How does a small binder recognize a surface rich in carboxylates and exposed backbone? Such groups are well solvated, and covering them costs energy unless the binder replaces the water with suitable partners. That is the problem posed by this acidic, loop-rich site on a phage tail-collar fibre protein from Salibacterium. The binder is a 121-residue nanobody.

Target sequence, possibly one domain of the protein: MAVKKAVTITRRTKSAEASAGVDTLTAIAQVGWGDGGHDSSTGDVNDPDPDGTQAAGEFLVKDIENVTVNGTNAVIEVVLSADEGNGRNISSVALYDEDADPVVFVNFSPKGKDSDTIIEIDLTEEH

Starting nanobody: QVQLVESGGGLVQPGGSLRLSCAASGIDFRISAAGWYRQAPGKQRELVARSDSRGRAGYADSVKGRFTISRDNDKSTVYLQMNSLKPEDTAVYYCNINYKYIDDPKLRTSWGQGTQVTVSS

Modelled complex:
């Protein structure tokens, strides 16, 4: 499965502000799921736009249940449930912080979703 | 809970304009992000426009250059200015917001009930 990932310019800016003592860095709070992370004609994975505001083709945003720290990484478990996203080719995910600002965009090879499937992804914010 | 009421929908001719409003009501809250979604008959809901907490706007390709999201935080109201409307824009439009209560770091979400936009001659 091809995967392309970008930390957003907004997150990088907020990290710099935190390092400079201007503000504090807000926690990761929500996941956005989308079906626009791939080229519909070729199936190729699109480069995520680090200056974007939402997941490509975003159709659902939900609260994150689990964030853990493993070494220098924040690890975020995200789940697309059996009743969510059915009939779509899932190919994008975004993380948002407690201000609803984008943190990371991840695009990946499209995965067909139906009511018999659950999609689970572990996302890492590396530091 | 923060409740949303959309208004401003209606019937308009192709090439016309509408301005949707989404009024948020509640006690001691602040809007972080806001968005507009639409759902046409027989189609899946799609994101139309979103404004993040820093005021950056993103748009679906199908509406870029024609639609503008804005908001007035003092009135707790989110707007969608829709220009150069096409029959393909016919849908129920829903707003949503991400918000926080004062002194509560939990990010919360609320959705409106929807307003119909119909573009036909």
């Amino acid at each position: 499965m091809a995967v392309k990932k970008a930390v957003t310019i907004t997150r990088r800016t907020k990290s710099a502000e935190a390092s400079a003592g201007v503000d504090t860095l807000t926690a990761i709070a929500q996941v956005g799921w989308g079906d626009g992370g791939h080229d519909s004609s070729t199936g190729d994975v699109n480069d995520p736009d680090p200056d974007g505001t939402q997941a490509a083709g975003e159709f659902l945003v939900k609260d994150i249940e689990n964030v853990t720290v493993n070494g220098t990484n924040a690890v975020i478990e995200v789940v697309l449930s059996a009743d969510e996203g059915n009939g779509r080719n899932i190919s994008s995910v975004a993380l948002y912080d407690e201000d609803a600002d984008p943190v990371v965009f991840v695009n990946f090879s499209p995965k067909g979703k139906d009511s018999d499937t659950i999609i689970e992804i572990d996302l890492t914010e590396e530091h | 809970q923060v409740q949303l009421v959309e208004s401003g929908g209606g019937l308009v001719q192709p090439g016309g304009s509408l301005r949707l409003s989404c009024a948020a009501s509640g006690i001691d809250f602040r809007i972080s992000a806001a968005g507009w979604y639409r759902q046409a008959p027989g189609k899946q809901r799609e994101l139309v426009a979103r404004s993040d907490s820093r005021g950056r706007a993103g748009y679906a390709d199908s509406v870029k250059g024609r639609f503008t999201i804005s908001r007035d935080n003092d009135k707790s109201t989110v707007y969608l200015q829709m220009n150069s409307l096409k029959p393909e824009d016919t849908a129920v439009y829903y707003c949503n917001i991400n918000y926080k209560y004062i002194d509560d770091p939990k990010l919360r979400t609320s959705w409106g009930q929807g307003t119909q936009v119909t573009v036909s001659s």

The structures are computed, so every effect on binding is a prediction rather than a measurement. Each trial mutates the working design, the best so far. Numbering is sequential along each chain, with no antibody scheme, and residues belong to the binder unless marked as the target's.

## Trial 1: P105→M

What does P105→M, in CDR3, do to the starting design?

Result: It is predicted to be neutral and is not kept. Proline and methionine both only graze target E98, suggesting a peripheral position. Contacts shift elsewhere, with Y37 and R45 reaching target F59 and S32 leaving target D99, but bring no clear net benefit.

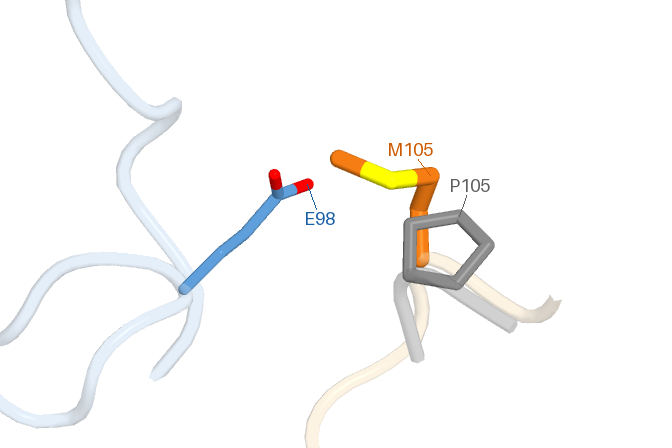
P105→M beside target E98, with the old side chain in gray, the new one in orange and target residues in blue. Only one of the repeated predictions is pictured each time, with dashes for its possible hydrogen bonds; some don't hold up in repeat predictions, and the text doesn't count them.

## Trial 2: R56→Y

How does exchanging a charge for a ring in CDR2, R56→Y, affect binding?

Result: The mutation is predicted to weaken binding, so R56 stays. Arginine forms a salt bridge with target D51, hydrogen-bonds to that residue's backbone and to target T10, and rests against target T53. The variant cannot be placed reliably, but losing the charge pair is a plausible cause.

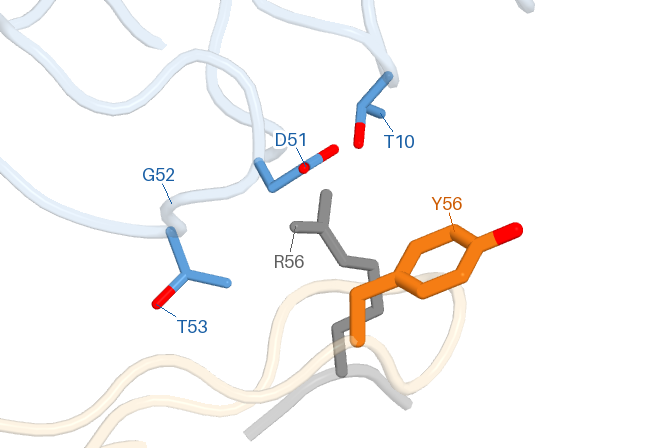
R56→Y with target T10, D51, G52 and T53.

## Trial 3: R50→F

What follows when R50→F puts a hydrophobic ring in CDR2?

Result: A predicted loss, and R50 is retained. Arginine lies against target Y96, which might seem a suitable neighbour for phenylalanine, yet the variant has no dependable binding arrangement. That contact alone does not explain the outcome.

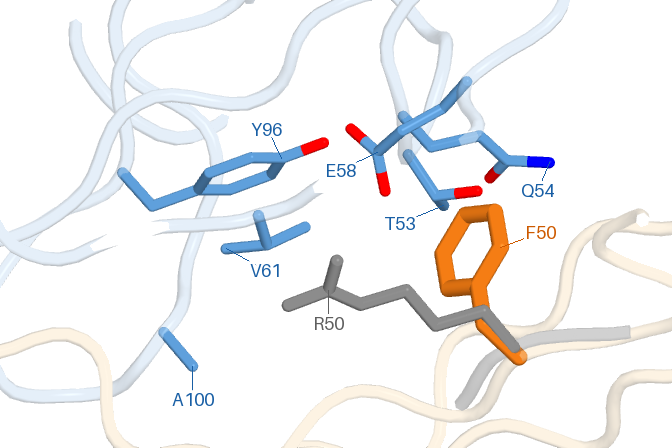
R50→F laid onto the earlier design's pose, with target T53, Q54, E58, V61, Y96 and A100.

## Trial 4: S53→F

How does the design respond to enlarging a small CDR2 residue with S53→F?

Result: The mutation is predicted to be deleterious and is dropped. Serine touches target D99 and hydrogen-bonds to target D101 through both backbone and side chain. The variant's placement is uncertain, but phenylalanine lacks the hydroxyl and may crowd this acidic loop.

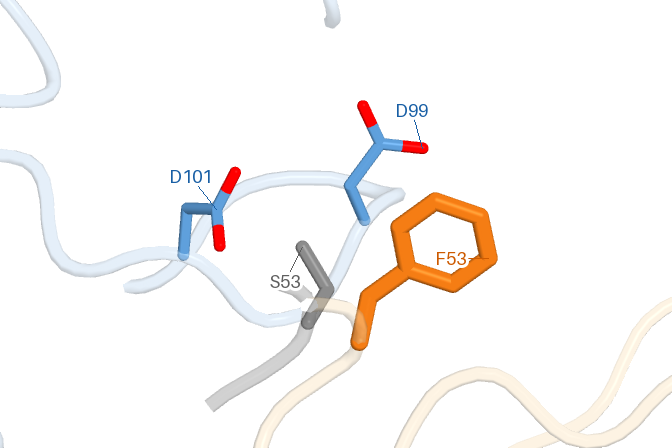
S53→F with target D99 and D101.

## Trial 5: R54→Y

What happens with R54→Y, at the next CDR2 position?

Result: The modelled interface improves, and Y54 enters the working design. Arginine makes a salt bridge with target E17. Tyrosine hydrogen-bonds to that glutamate instead and lies along the target helix, against its T10, T13, K14 and E17. This broader packing probably outweighs the lost charge pair. Elsewhere, A33 meets target A100 and R50 engages target T53 and Q54, while S53 and R56 give up some contact.

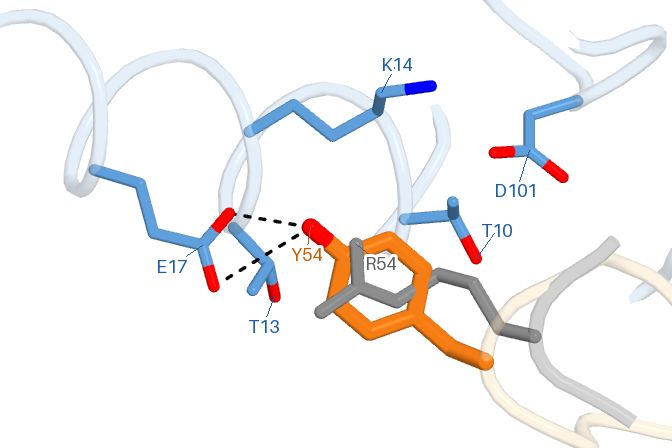
R54→Y with target T10, T13, K14, E17 and D101.

## Trial 6: K100→R

What is the effect of K100→R, which keeps a positive charge in CDR3?

Result: Binding is predicted to weaken, and K100 remains. Lysine pairs with target D99 and hydrogen-bonds to the backbone of target E98. No trustworthy arrangement emerges for arginine, whose broad guanidinium may fit poorly where a compact amine serves both partners.

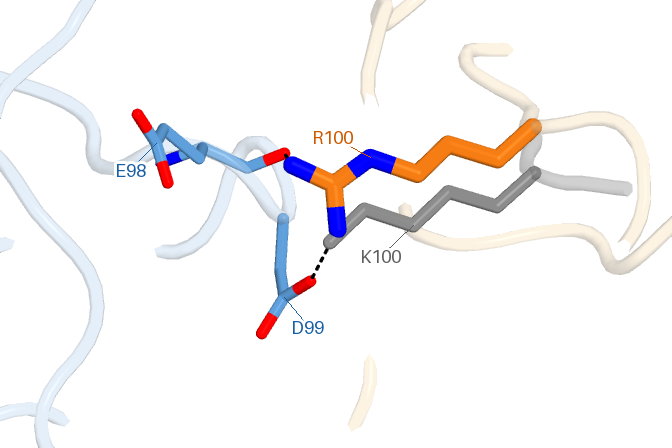
K100→R with target E98 and D99.

## Trial 7: R50→Y

How does R50→Y, bringing a ring with a hydroxyl into CDR2, fare?

Result: It is predicted to be strongly deleterious and is discarded. R50 now hydrogen-bonds to the backbone of target T53 and A100 and sits against target Q54 and Y96. The variant's contacts are uncertain, but a rigid ring probably cannot reproduce arginine's reach and spread of hydrogen-bond donors.

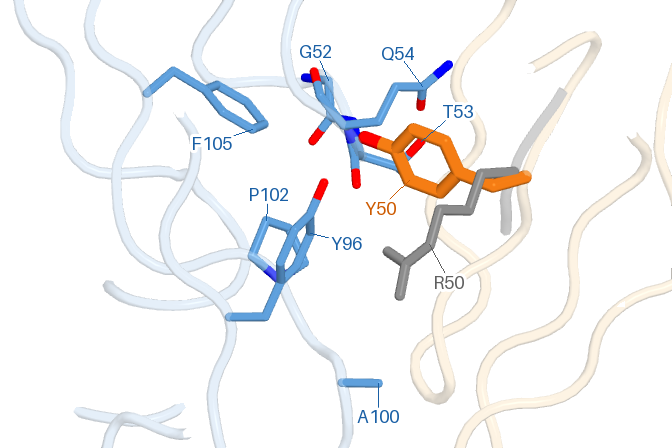
R50→Y laid onto the earlier design's pose, with target residues including T53, Q54, Y96 and A100.

## Trial 8: A33→R

What comes of A33→R, which places a long, charged side chain in CDR1?

Result: A predicted gain, and R33 is carried forward. Alanine simply touches target A100. Arginine keeps that contact and reaches target Q30 with a hydrogen bond. R50 also rearranges, gaining a salt bridge with target E58 and a hydrogen bond to target Y96 while releasing the backbone of target A100. Both the direct bond and this shift may contribute.

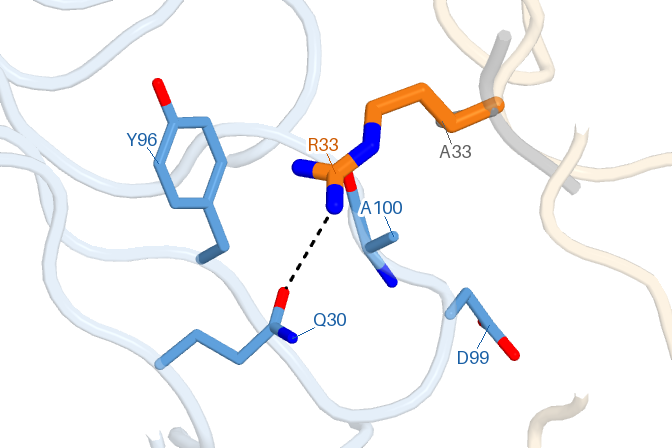
A33→R with target Q30, Y96, D99 and A100.

## Trial 9: D52→N

What does removing a negative charge from CDR2 with D52→N do?

Result: A large predicted loss leaves D52 in place. Aspartate hydrogen-bonds to target T10 and contacts target T53 and P102. It also lies near target D101, so neutralizing it might be expected to ease repulsion. The variant has no reliable placement, however. Perhaps the carboxylate matters more as a hydrogen-bond acceptor or as a support for CDR2.

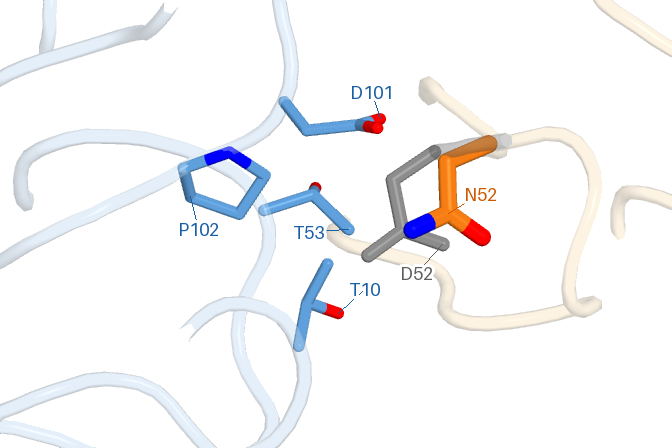
D52→N laid onto the earlier design's pose, with target T10, T53, D101 and P102.

## Trial 10: N98→W

How does the bulky CDR3 mutation N98→W change the picture?

Result: It is predicted to strengthen binding, and W98 joins the working design. Both residues rest on target A100, but the indole may bury that methyl group more fully. S32 also gains a hydrogen bond to the backbone of target D99, which could add to the benefit.

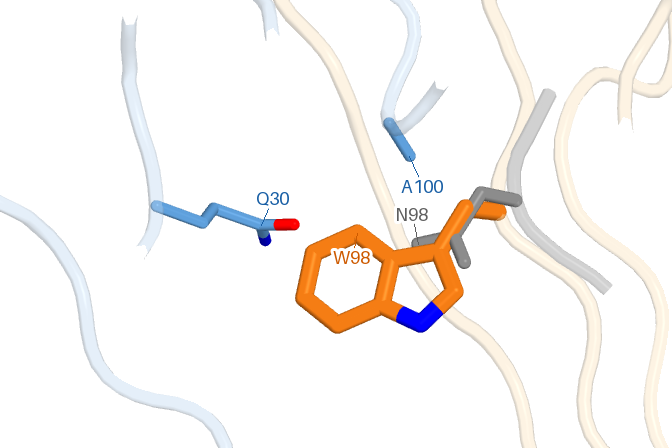
N98→W with target Q30 and A100.

## Trial 11: L107→R

What happens when L107→R adds a positive charge to CDR3?

Result: Binding is predicted to weaken greatly, so L107 stays. Leucine nestles against target D99 and A100, whereas the variant cannot be positioned with confidence. Despite the nearby acids, this position seems to need nonpolar packing more than charge.

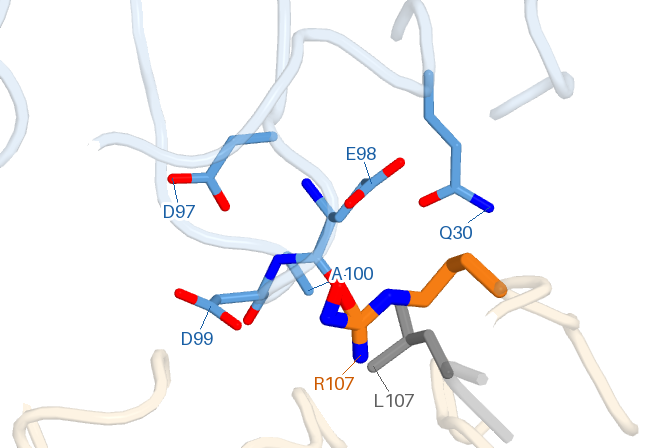
L107→R with target Q30, D97, E98, D99 and A100.

## Trial 12: R50→K

What does R50→K, a swap between basic residues in CDR2, yield?

Result: The predicted loss is large, and R50 is kept. Arginine links target E58, target Y96 and the backbone of target T53. Lysine's contacts are unresolved, but its lone amine probably cannot span that network. With both aromatic replacements also losing, the guanidinium itself appears important.

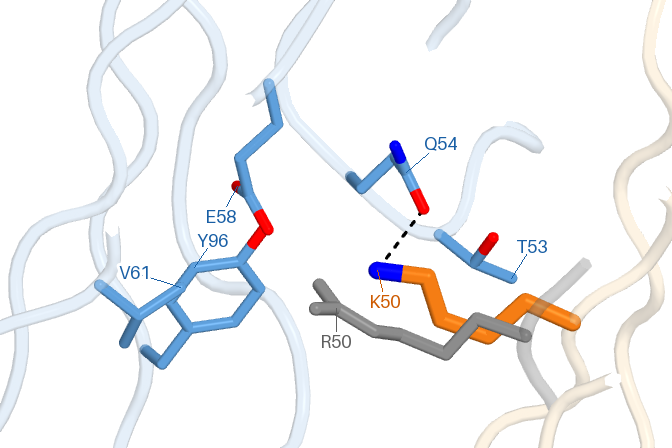
R50→K with target T53, Q54, E58, V61 and Y96.

## Trial 13: Y54→R

With R33 and W98 present, how does the CDR2 reversion Y54→R fare?

Result: It is predicted to be highly deleterious, and Y54 remains. The reversion removes the ring that covers the target helix and bonds to target E17, and no convincing complex emerges. This agrees with trial 5, where packing appears more valuable than charge here.

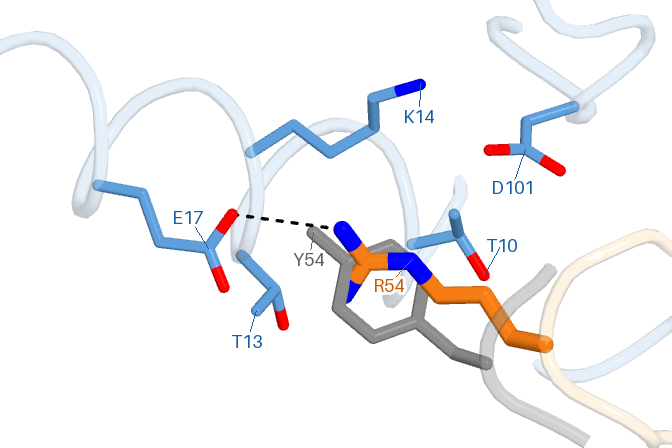
Y54→R with target T10, T13, K14, E17 and D101.

## Trial 14: D52→N

What does D52→N do in CDR2 now that the working design includes W98?

Result: Again it is predicted to weaken binding sharply and is rejected. Aspartate now packs against target T10 as well as hydrogen-bonding to it, and still touches target T53 and P102. The variant's geometry remains uncertain, but the preference for aspartate holds in both backgrounds.

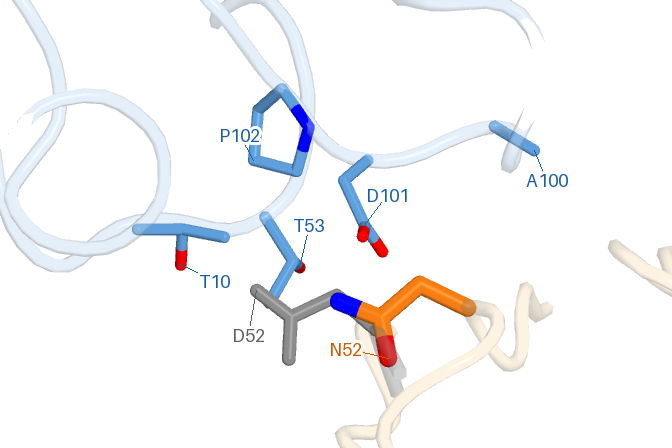
D52→N with target T10, T53, A100, D101 and P102.

## Trial 15: R56→T

What follows from shortening a CDR2 side chain with R56→T?

Result: The modelled interface deteriorates markedly, so R56 is retained. Arginine here leans on target I9 and pairs with target D51. Threonine hydrogen-bonds to target T10 and touches target D51 and T53, but makes no salt bridge, and R50 and D52 each lose contact made with target T53, a backbone hydrogen bond and packing respectively. As with tyrosine, the missing charge is a likely cause.

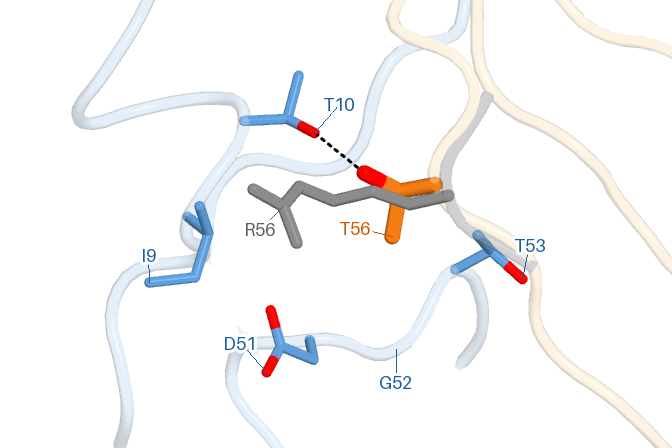
R56→T with target I9, T10, D51, G52 and T53.

## Trial 16: S53→A

What is the effect of S53→A, which removes a hydroxyl from CDR2?

Result: A large loss is predicted, and S53 stays. Serine's backbone and hydroxyl both bond to target D101. The variant gives no reliable structure, but alanine is too small for crowding to be likely. Since phenylalanine also loses, the absent hydroxyl is the simplest shared explanation.

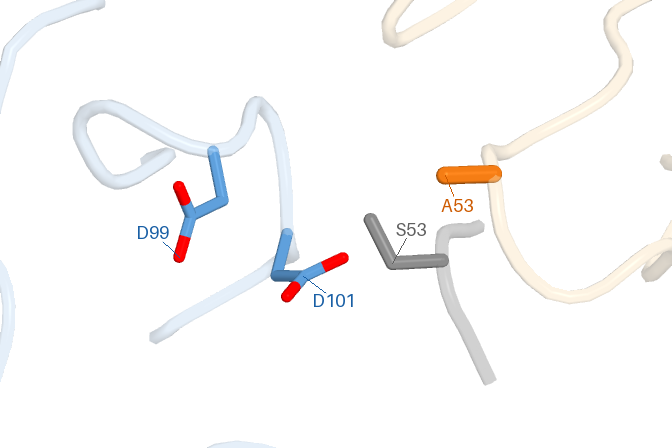
S53→A with target D99 and D101.

## What the target wants

The best design combines R54→Y, A33→R and N98→W. Its predicted gain over the start is large, although confidence in the modelled interface is only moderate.

Final sequence: QVQLVESGGGLVQPGGSLRLSCAASGIDFRISRAGWYRQAPGKQRELVARSDSYGRAGYADSVKGRFTISRDNDKSTVYLQMNSLKPEDTAVYYCNIWYKYIDDPKLRTSWGQGTQVTVSS

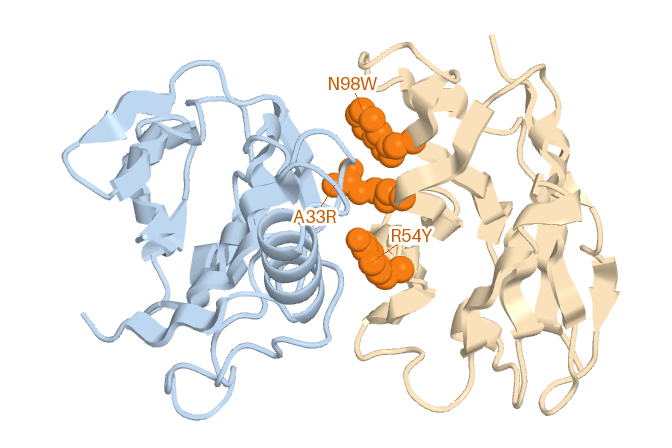
The final complex, with the target in pale blue, the binder in pale orange and the mutated side chains Y54, R33 and W98 as orange spheres.

The predictions favor a precise polar core in CDR2: arginine at 50 for target T53, E58 and Y96, aspartate at 52 for target T10, serine at 53 for target D101, and arginine at 56 for target D51. Beside it, they favor tyrosine at 54 to cover the helix and bond to target E17.

Around the target loop from E98 to A100, they favor tryptophan at 98 and leucine at 107 for packing, lysine at 100 for target D99, and arginine at 33 to reach the nearby target Q30. Position 105 seems less important, on the evidence of one mutation.

The predictions argue against rings at 50, 53 or 56, and against arginine at 54 or 107 despite the neighbouring acids. They also disfavor the seemingly conservative R50→K, D52→N, S53→A and K100→R. On this surface, a side chain's shape and hydrogen-bond geometry appear to count alongside its charge.